How does a binder grip a surface where acidic and basic side chains lie beside polar groups and bare backbone? Any group it buries gives up contact with water and needs a suitable partner in return. That is the problem posed by this Ner winged helix-turn-helix DNA-binding domain-containing protein from Syntrophaceae.

The target sequence, possibly a single domain: MTPGQIKGALSDNGYTQKSLAREIRRSENSVSRTIHRQMVSDYVMRAIAERIGKPPQEVFPEYYLQPPKRSTSKVIKSRKGVPR

The starting nanobody: QVQLVESGGSLVQPGGSLRLSCAASGRTDSIKAMGWFRQAPGKEREFVAAINGRNGYTNYADSAKGRFTLSRDNTKNTVYLQMNSLKPDDTAVYYCAASTWLSVKGSESLYDYWGQGTQVTVSS

Computed backbone of the complex, before any changes:
């Protein structure tokens, strides 16, 4: 989505950049820069997408990788666990 | 898993008022928006109103603006639709809907949970 489309969709859901920033405890500048692709923040991008009602892959397609279409093996890599 | 239970559907005269209620139970911590749709006989189901569970912002369909008021009880996961100045065209089955998104758009695909519906009939 373009920055204008993102701002319009947020407004349709009762959010200004200021009110969104306040609700997610971030600066207005961080929200504005994320909308305008001047900053990359997964947290802010997901917060925007949730409030628009779209997956972040649809709102910010350039920052989210898609799984390979032929990825049929369930490689359970997710070793993000700390051993305890 | 969320269950939605609607109540308050009735027969009323034109110009009358009616209040619908919808209570959510089960895994309600996942619910971020709630609203109402309606379906008249022979018509597609249409959006009426929805409320954002975080900030209370409410979106109304044009047919509802000025006559219907959507409100919520934050402690009970319950929403109320106050319907005033009812017209025969408001005759429909009213469905409560709940979403796991903070969006209040009128798209049915945004709503993950649905009630069974409650009949509202406006007739003299």
């Amino acid at each position: 989505m373009t920055p204008g489309q993102i701002k319009g969709a947020l407004s349709d859901n009762g959010y200004t950049q200021k009110s969104l920033a306040r609700e997610i405890r971030r600066s207005e500048n961080s929200v504005s820069r994320t909308i305008h692709r001047q900053m990359v923040s997964d947290y802010v991008m997901r917060a925007i997408a949730e409030r628009i009602g779209k997956p972040p892959q649809e709102v910010f397609p350039e920052y989210y990788l898609q799984p390979p279409k032929r990825s049929t093996s369930k490689v359970i890599k997710s070793r993000k666990g700390v051993p305890r | 898993q969320v269950q939605l239970v609607e109540s308050g559907g009735s027969l009323v005269q034109p110009g009358g008022s009616l209040r619908l209620s919808c209570a959510a139970s089960g895994r309600t911590d996942s619910i971020k928006a709630m609203g109402w749709f309606r379906q008249a006989p022979g018509k597609e189901r249409e959006f009426v109103a929805a409320i954002n569970g975080r900030n209370g912002y409410t979106n109304y369909a044009d047919s509802a603006k000025g006559r219907f008021t959507l409100s919520r009880d934050n402690t009970k996961n319950t929403v109320y639709l106050q319907m005033n100045s009812l017209k025969p065209d408001d005759t429909a089955v009213y469905y409560c809907a709940a979403s796991t998104w903070l969006s209040v758009k009128g798209s049915e695909s945004l709503y993950d949970y649905w009630g069974q519906g409650t009949q509202v009939t406006v007739s003299s």

Numbering runs sequentially along each chain, without an antibody scheme. The target offers D12, N13, E23, E50, R51 and I52 in helices, and G14, Y15 and G53 in loops. All structures and binding outcomes here are computed, not measured in a lab. Each mutant changes the nanobody and is compared with the baseline, the best design so far.

## Two tyrosines

In CDR3, W101 packs against the target's E50, G53 and K54, while L102 packs against E50 and R51 and pairs backbones with E50. Should W101->Y/L102->Y go forward?

No; predicted binding weakens. Both tyrosines keep the old contacts, which leaves the loss unexplained.

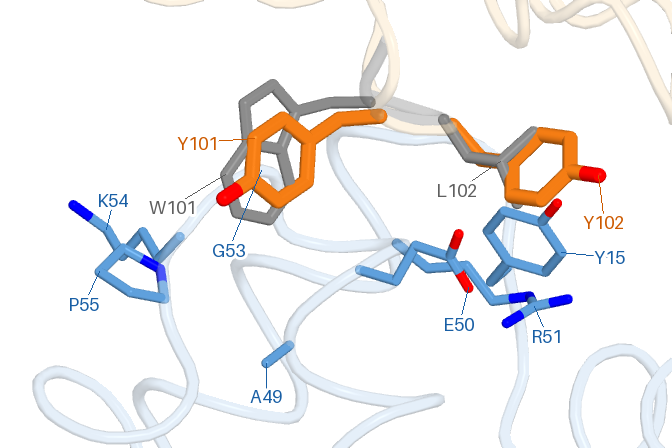
W101->Y/L102->Y near target E50, R51, G53 and K54, with old side chains gray, new ones orange and target residues blue. In every panel, a dashed line is a polar contact in that particular model; the text follows the consensus of the predictions, so the two can differ.

## Charges for serines

S107 and S109 in CDR3 have no steady target contact. Which way does S107->R/S109->E move binding?

Sharply downward in the prediction, and no reliable complex emerges. Contacts offer no explanation, though the new charges might disturb the loop's shape.

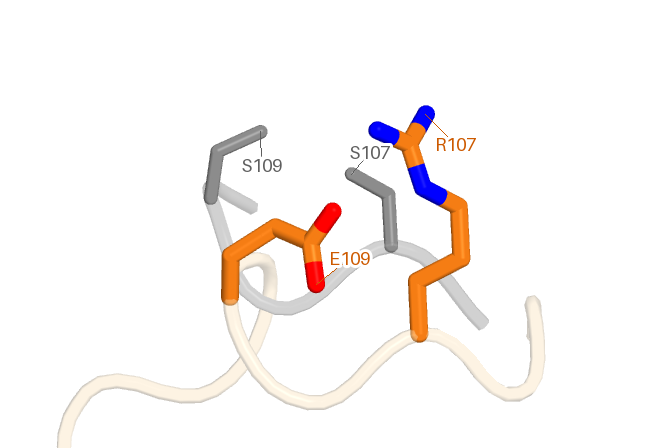
S107->R/S109->E, with no target residue near enough to draw.

## A ring and a charge reversal

L102 lies against target E50 and R51, while D112 in CDR3 has no lasting partner on the target. What happens to predicted affinity with L102->Y/D112->K?

It falls. Y102 keeps leucine's contacts and K112 finds none. Both mutants with Y102 have lost ground, making it a suspect.

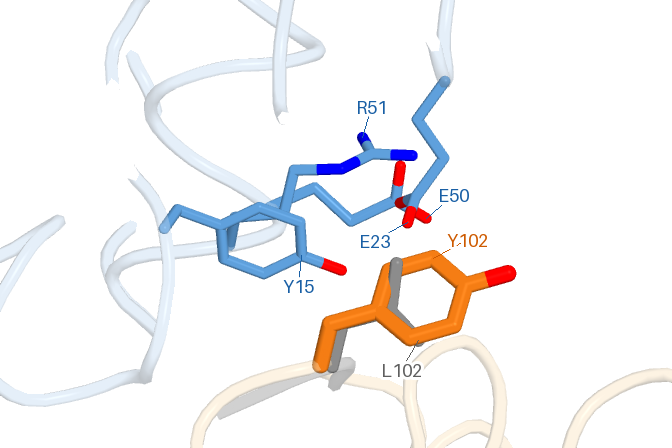
L102->Y beside target Y15, E23, E50 and R51.

## The CDR2 asparagines

N52 and N55 both hydrogen-bond to target Y15, and N55 also packs against it. Gain, loss or no change from N52->M/N55->D?

A large predicted loss, with no dependable pose. Methionine cannot replace the amide's hydrogen bonding, and aspartate may be repelled by target E23.

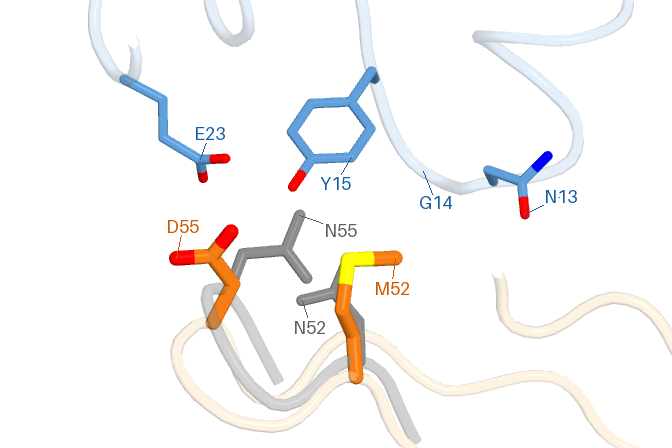
N52->M/N55->D overlaid on the baseline pose, near target Y15 and E23.

## Two phenylalanines

L102 rests on target E50 and R51, and V104's backbone hydrogen-bonds to target N13. Is binding lower or higher after L102->F/V104->F?

Much lower, by prediction, and the placement becomes uncertain. Two rigid rings may crowd a stretch whose backbone must approach the target closely.

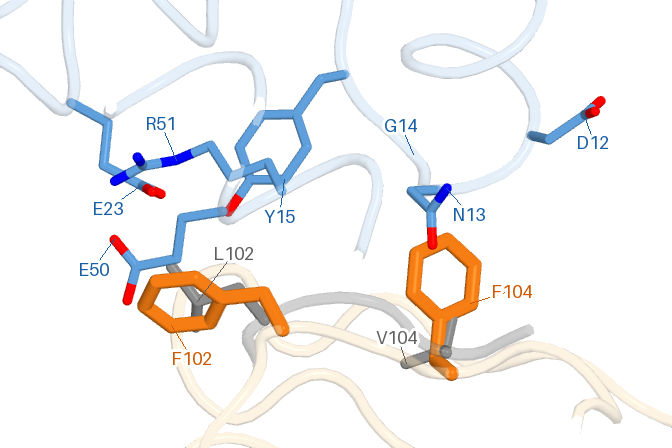
L102->F/V104->F overlaid on the baseline pose, near target N13, E50 and R51.

## Serines in CDR2

The binder's R54 packs and forms a salt bridge with target E23, despite the like charge of target R51 nearby. Y57 covers target N13 and G14. Is R54->S/Y57->S favourable or unfavourable?

Strongly unfavourable in the model, which settles on no pose. Serine is probably too short to replace either the salt bridge or the ring's packing.

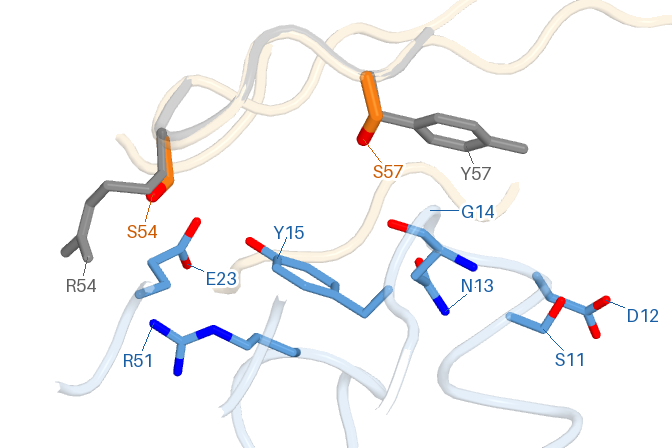
R54->S/Y57->S overlaid on the baseline pose, near target N13, G14, E23 and R51.

## Moving an arginine

R54 pairs with target E23, while S103 hydrogen-bonds to target N13 and the backbone of I52. Does R54->S/S103->R deserve a place in the next round?

No; predicted binding drops steeply and the docking is unresolved. The mutant removes E23's charged partner and puts a long cation where a small hydroxyl fits, and either could be costly.

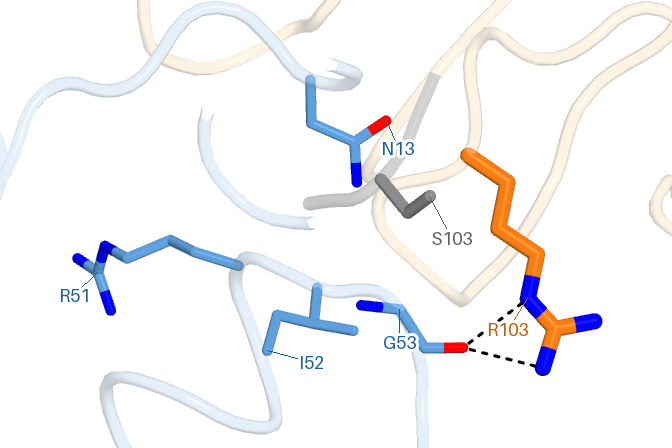
S103->R near target N13, R51, I52 and G53.

## Tyrosine with lysine

W101 lies on target E50, G53 and K54, and D112 makes no steady contact. In which direction does W101->Y/D112->K take binding?

Strongly upward in the prediction, and this mutant becomes the baseline. Y101 keeps the same partners and K112 still has none, but in CDR2, R54 gains a hydrogen bond to target E23's backbone and N55 gains one to E23. The nanobody may seat itself better, though neither change can claim sole credit. Each loses ground when paired with L102->Y, which deepens suspicion of Y102.

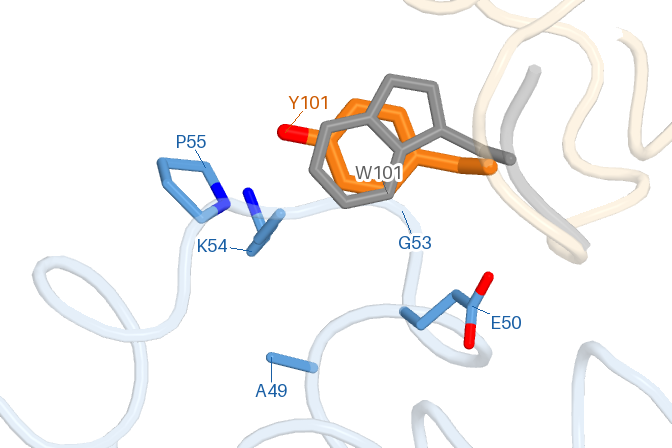
W101->Y against target E50, G53 and K54.

## Threonine with tryptophan

N55 now hydrogen-bonds to target Y15 and E23, and Y101 packs on target E50, G53 and K54. How does predicted affinity respond to N55->T/Y101->W?

It declines. W101 keeps the packing, but T55 merely rests against Y15, and R54 loses its salt bridge and backbone hydrogen bond to E23. Asparagine's amide may organise this polar network, although the tryptophan could contribute to the loss.

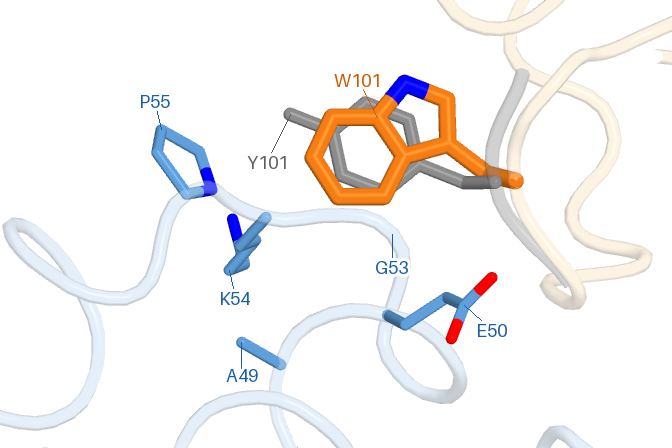
Y101->W against target E50, G53 and K54.

## The CDR3 serines again

S107 and S109 still lack steady partners on the target. Is S107->T/S109->E a gain, a loss or neither?

Neither; predicted binding is about the same, and the baseline stays. The new residues also make no steady contact. Since E109 is tolerated here, R107 looks the likelier cause of the earlier loss, though the baseline differs.

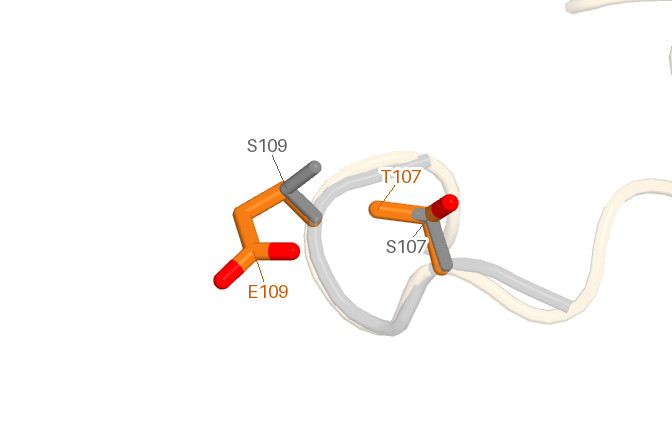
S107->T/S109->E, with no target residue within drawing range.

## Isoleucine and proline

Y101 packs on target E50, G53 and K54, while K105, salt-bridged to target D12 in the starting design, now only grazes N13 and I52. Does Y101->I/K105->P leave binding lower or higher?

Far lower, the model predicts, with no trustworthy pose. Proline removes a charge and constrains the backbone, which may distort CDR3; isoleucine's share is unknown.

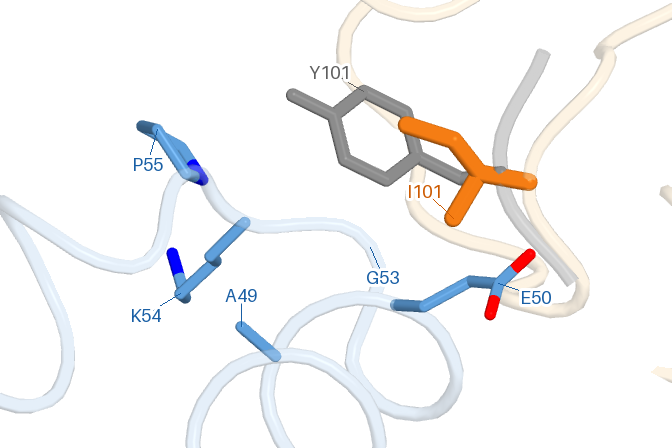
Y101->I near target E50, G53 and K54.

## Two leucines

L102 sits against target E50 and R51, and L110 against target G53. Is L102->Y/L110->N favourable for binding?

No, it is predicted to be very unfavourable. Y102 keeps the old contacts, but N110 hardly reaches G53. The binder's K32 gains packing on E50 and K105 a hydrogen bond to G53's backbone, without making up the loss. A nonpolar cover probably suits this glycine better, though Y102 is again present.

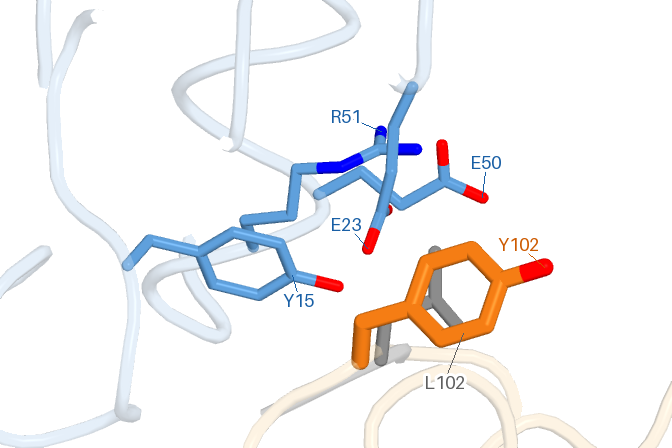
L102->Y near target Y15, E23, E50 and R51.

## Lysine and isoleucine

L102 packs on target E50 and R51, while V104 both packs and hydrogen-bonds with target N13. Should L102->K/V104->I be kept?

No; predicted binding falls heavily and no clear arrangement forms. Lysine might pair with E50, but it also brings positive charge beside R51, and isoleucine adds bulk near N13.

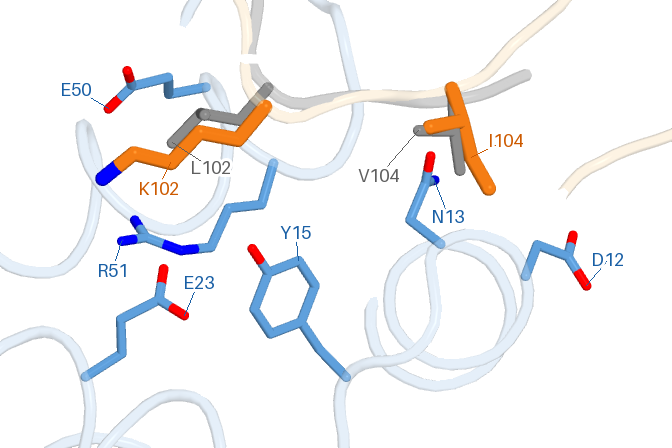
L102->K/V104->I near target N13, E50 and R51.

## Phenylalanine and asparagine

L102 pairs backbones with target E50, and S103 hydrogen-bonds to target N13 and I52. Where does L102->F/S103->N send binding?

Far downward in the model, leaving the pose in doubt. Both replacements are larger and may push this segment away from its partners.

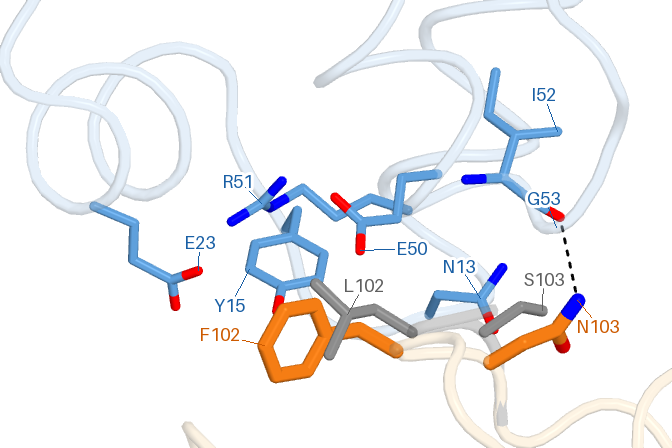
L102->F/S103->N near target N13, E50, R51 and I52.

## A change in each loop

Y57 covers target N13 and G14, and L102 covers E50 and R51. What does Y57->P/L102->N do to predicted affinity?

It plunges, and the model cannot place the nanobody reliably. Proline removes a broad ring and asparagine replaces a nonpolar surface, so packing probably suffers in both loops.

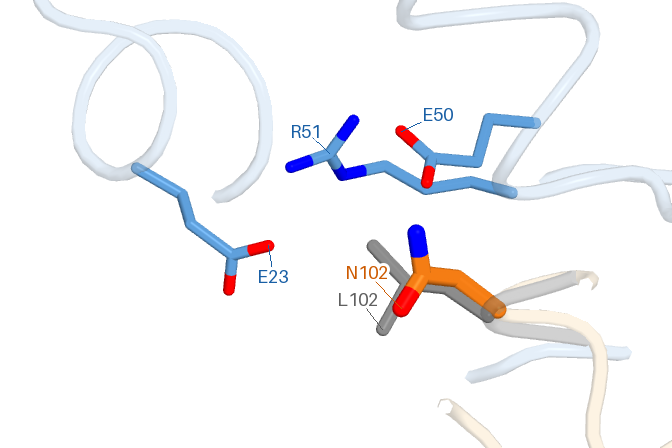
L102->N overlaid on the baseline pose, near target E23, E50 and R51.

## Redistributing charge

R54 holds target E23 through its side chain and backbone, close to target R51, and V104 lies against target N13. Gain or loss from R54->L/V104->D?

A severe predicted loss, without a convincing pose. Leucine would relieve repulsion from R51 but cannot form the salt bridge, while aspartate may clash electrostatically with target D12.

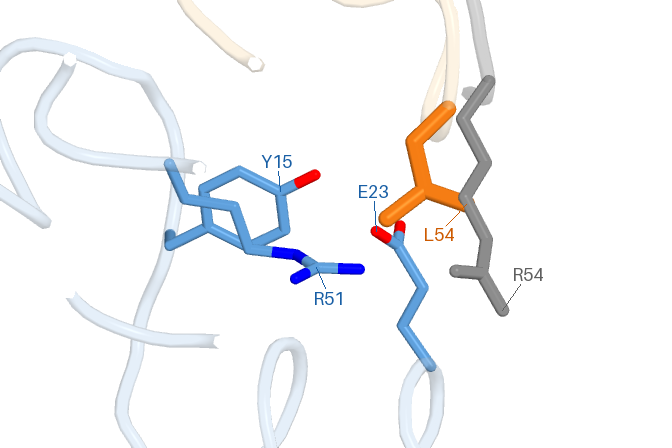
R54->L overlaid on the baseline pose, near target Y15, E23 and R51.

## Positions 100 and 101

T100 only brushes target E50, while Y101 packs on target E50, G53 and K54. Is binding lower or higher with T100->R/Y101->T?

Higher, by prediction, and this mutant becomes the baseline. R100 still only brushes E50, and T101 packs on G53 alone, so the contacts do not explain the gain. Longer-range attraction between arginine and E50 is possible. An aromatic ring at 101 is evidently dispensable in this combination.

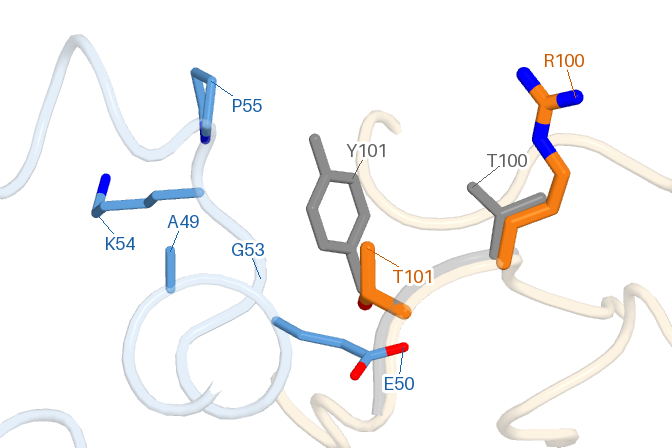
T100->R/Y101->T near target E50, G53 and K54.

## What the target wants

The best design carries T100->R/W101->T/D112->K and is predicted to bind far better than the start, with a confidently modelled interface.

Its sequence: QVQLVESGGSLVQPGGSLRLSCAASGRTDSIKAMGWFRQAPGKEREFVAAINGRNGYTNYADSAKGRFTLSRDNTKNTVYLQMNSLKPDDTAVYYCAASRTLSVKGSESLYKYWGQGTQVTVSS

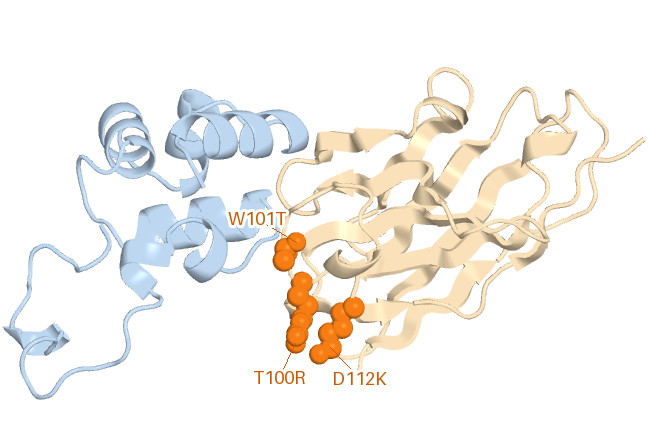
The final complex, with the target pale blue, the binder pale orange and side chains that differ from the start as orange spheres.

The predictions favor charged partners for the target's acids: binder K32 for E50, R54 for E23 and K105 for D12. In CDR2, they favor the amides of N52 and N55 for hydrogen bonding to target Y15, with N55 also reaching E23, and the ring of Y57 over target N13 and G14.

In CDR3, they favor a compact run of residues. L102 lies on target E50 and R51, the small hydroxyl of S103 sits by N13 and I52, and V104 offers its backbone to N13. T101 and L110 cover target G53. Positions 100, 101 and 112 leave room for change, with arginine, threonine and lysine the best combination tried.

The predictions discourage added bulk at 102 to 104, any tested replacement of L102 or R54, proline at 57 or 105, a polar residue at 110 and probably arginine at 107. Because every mutant pairs two changes, these preferences for individual positions remain inferences.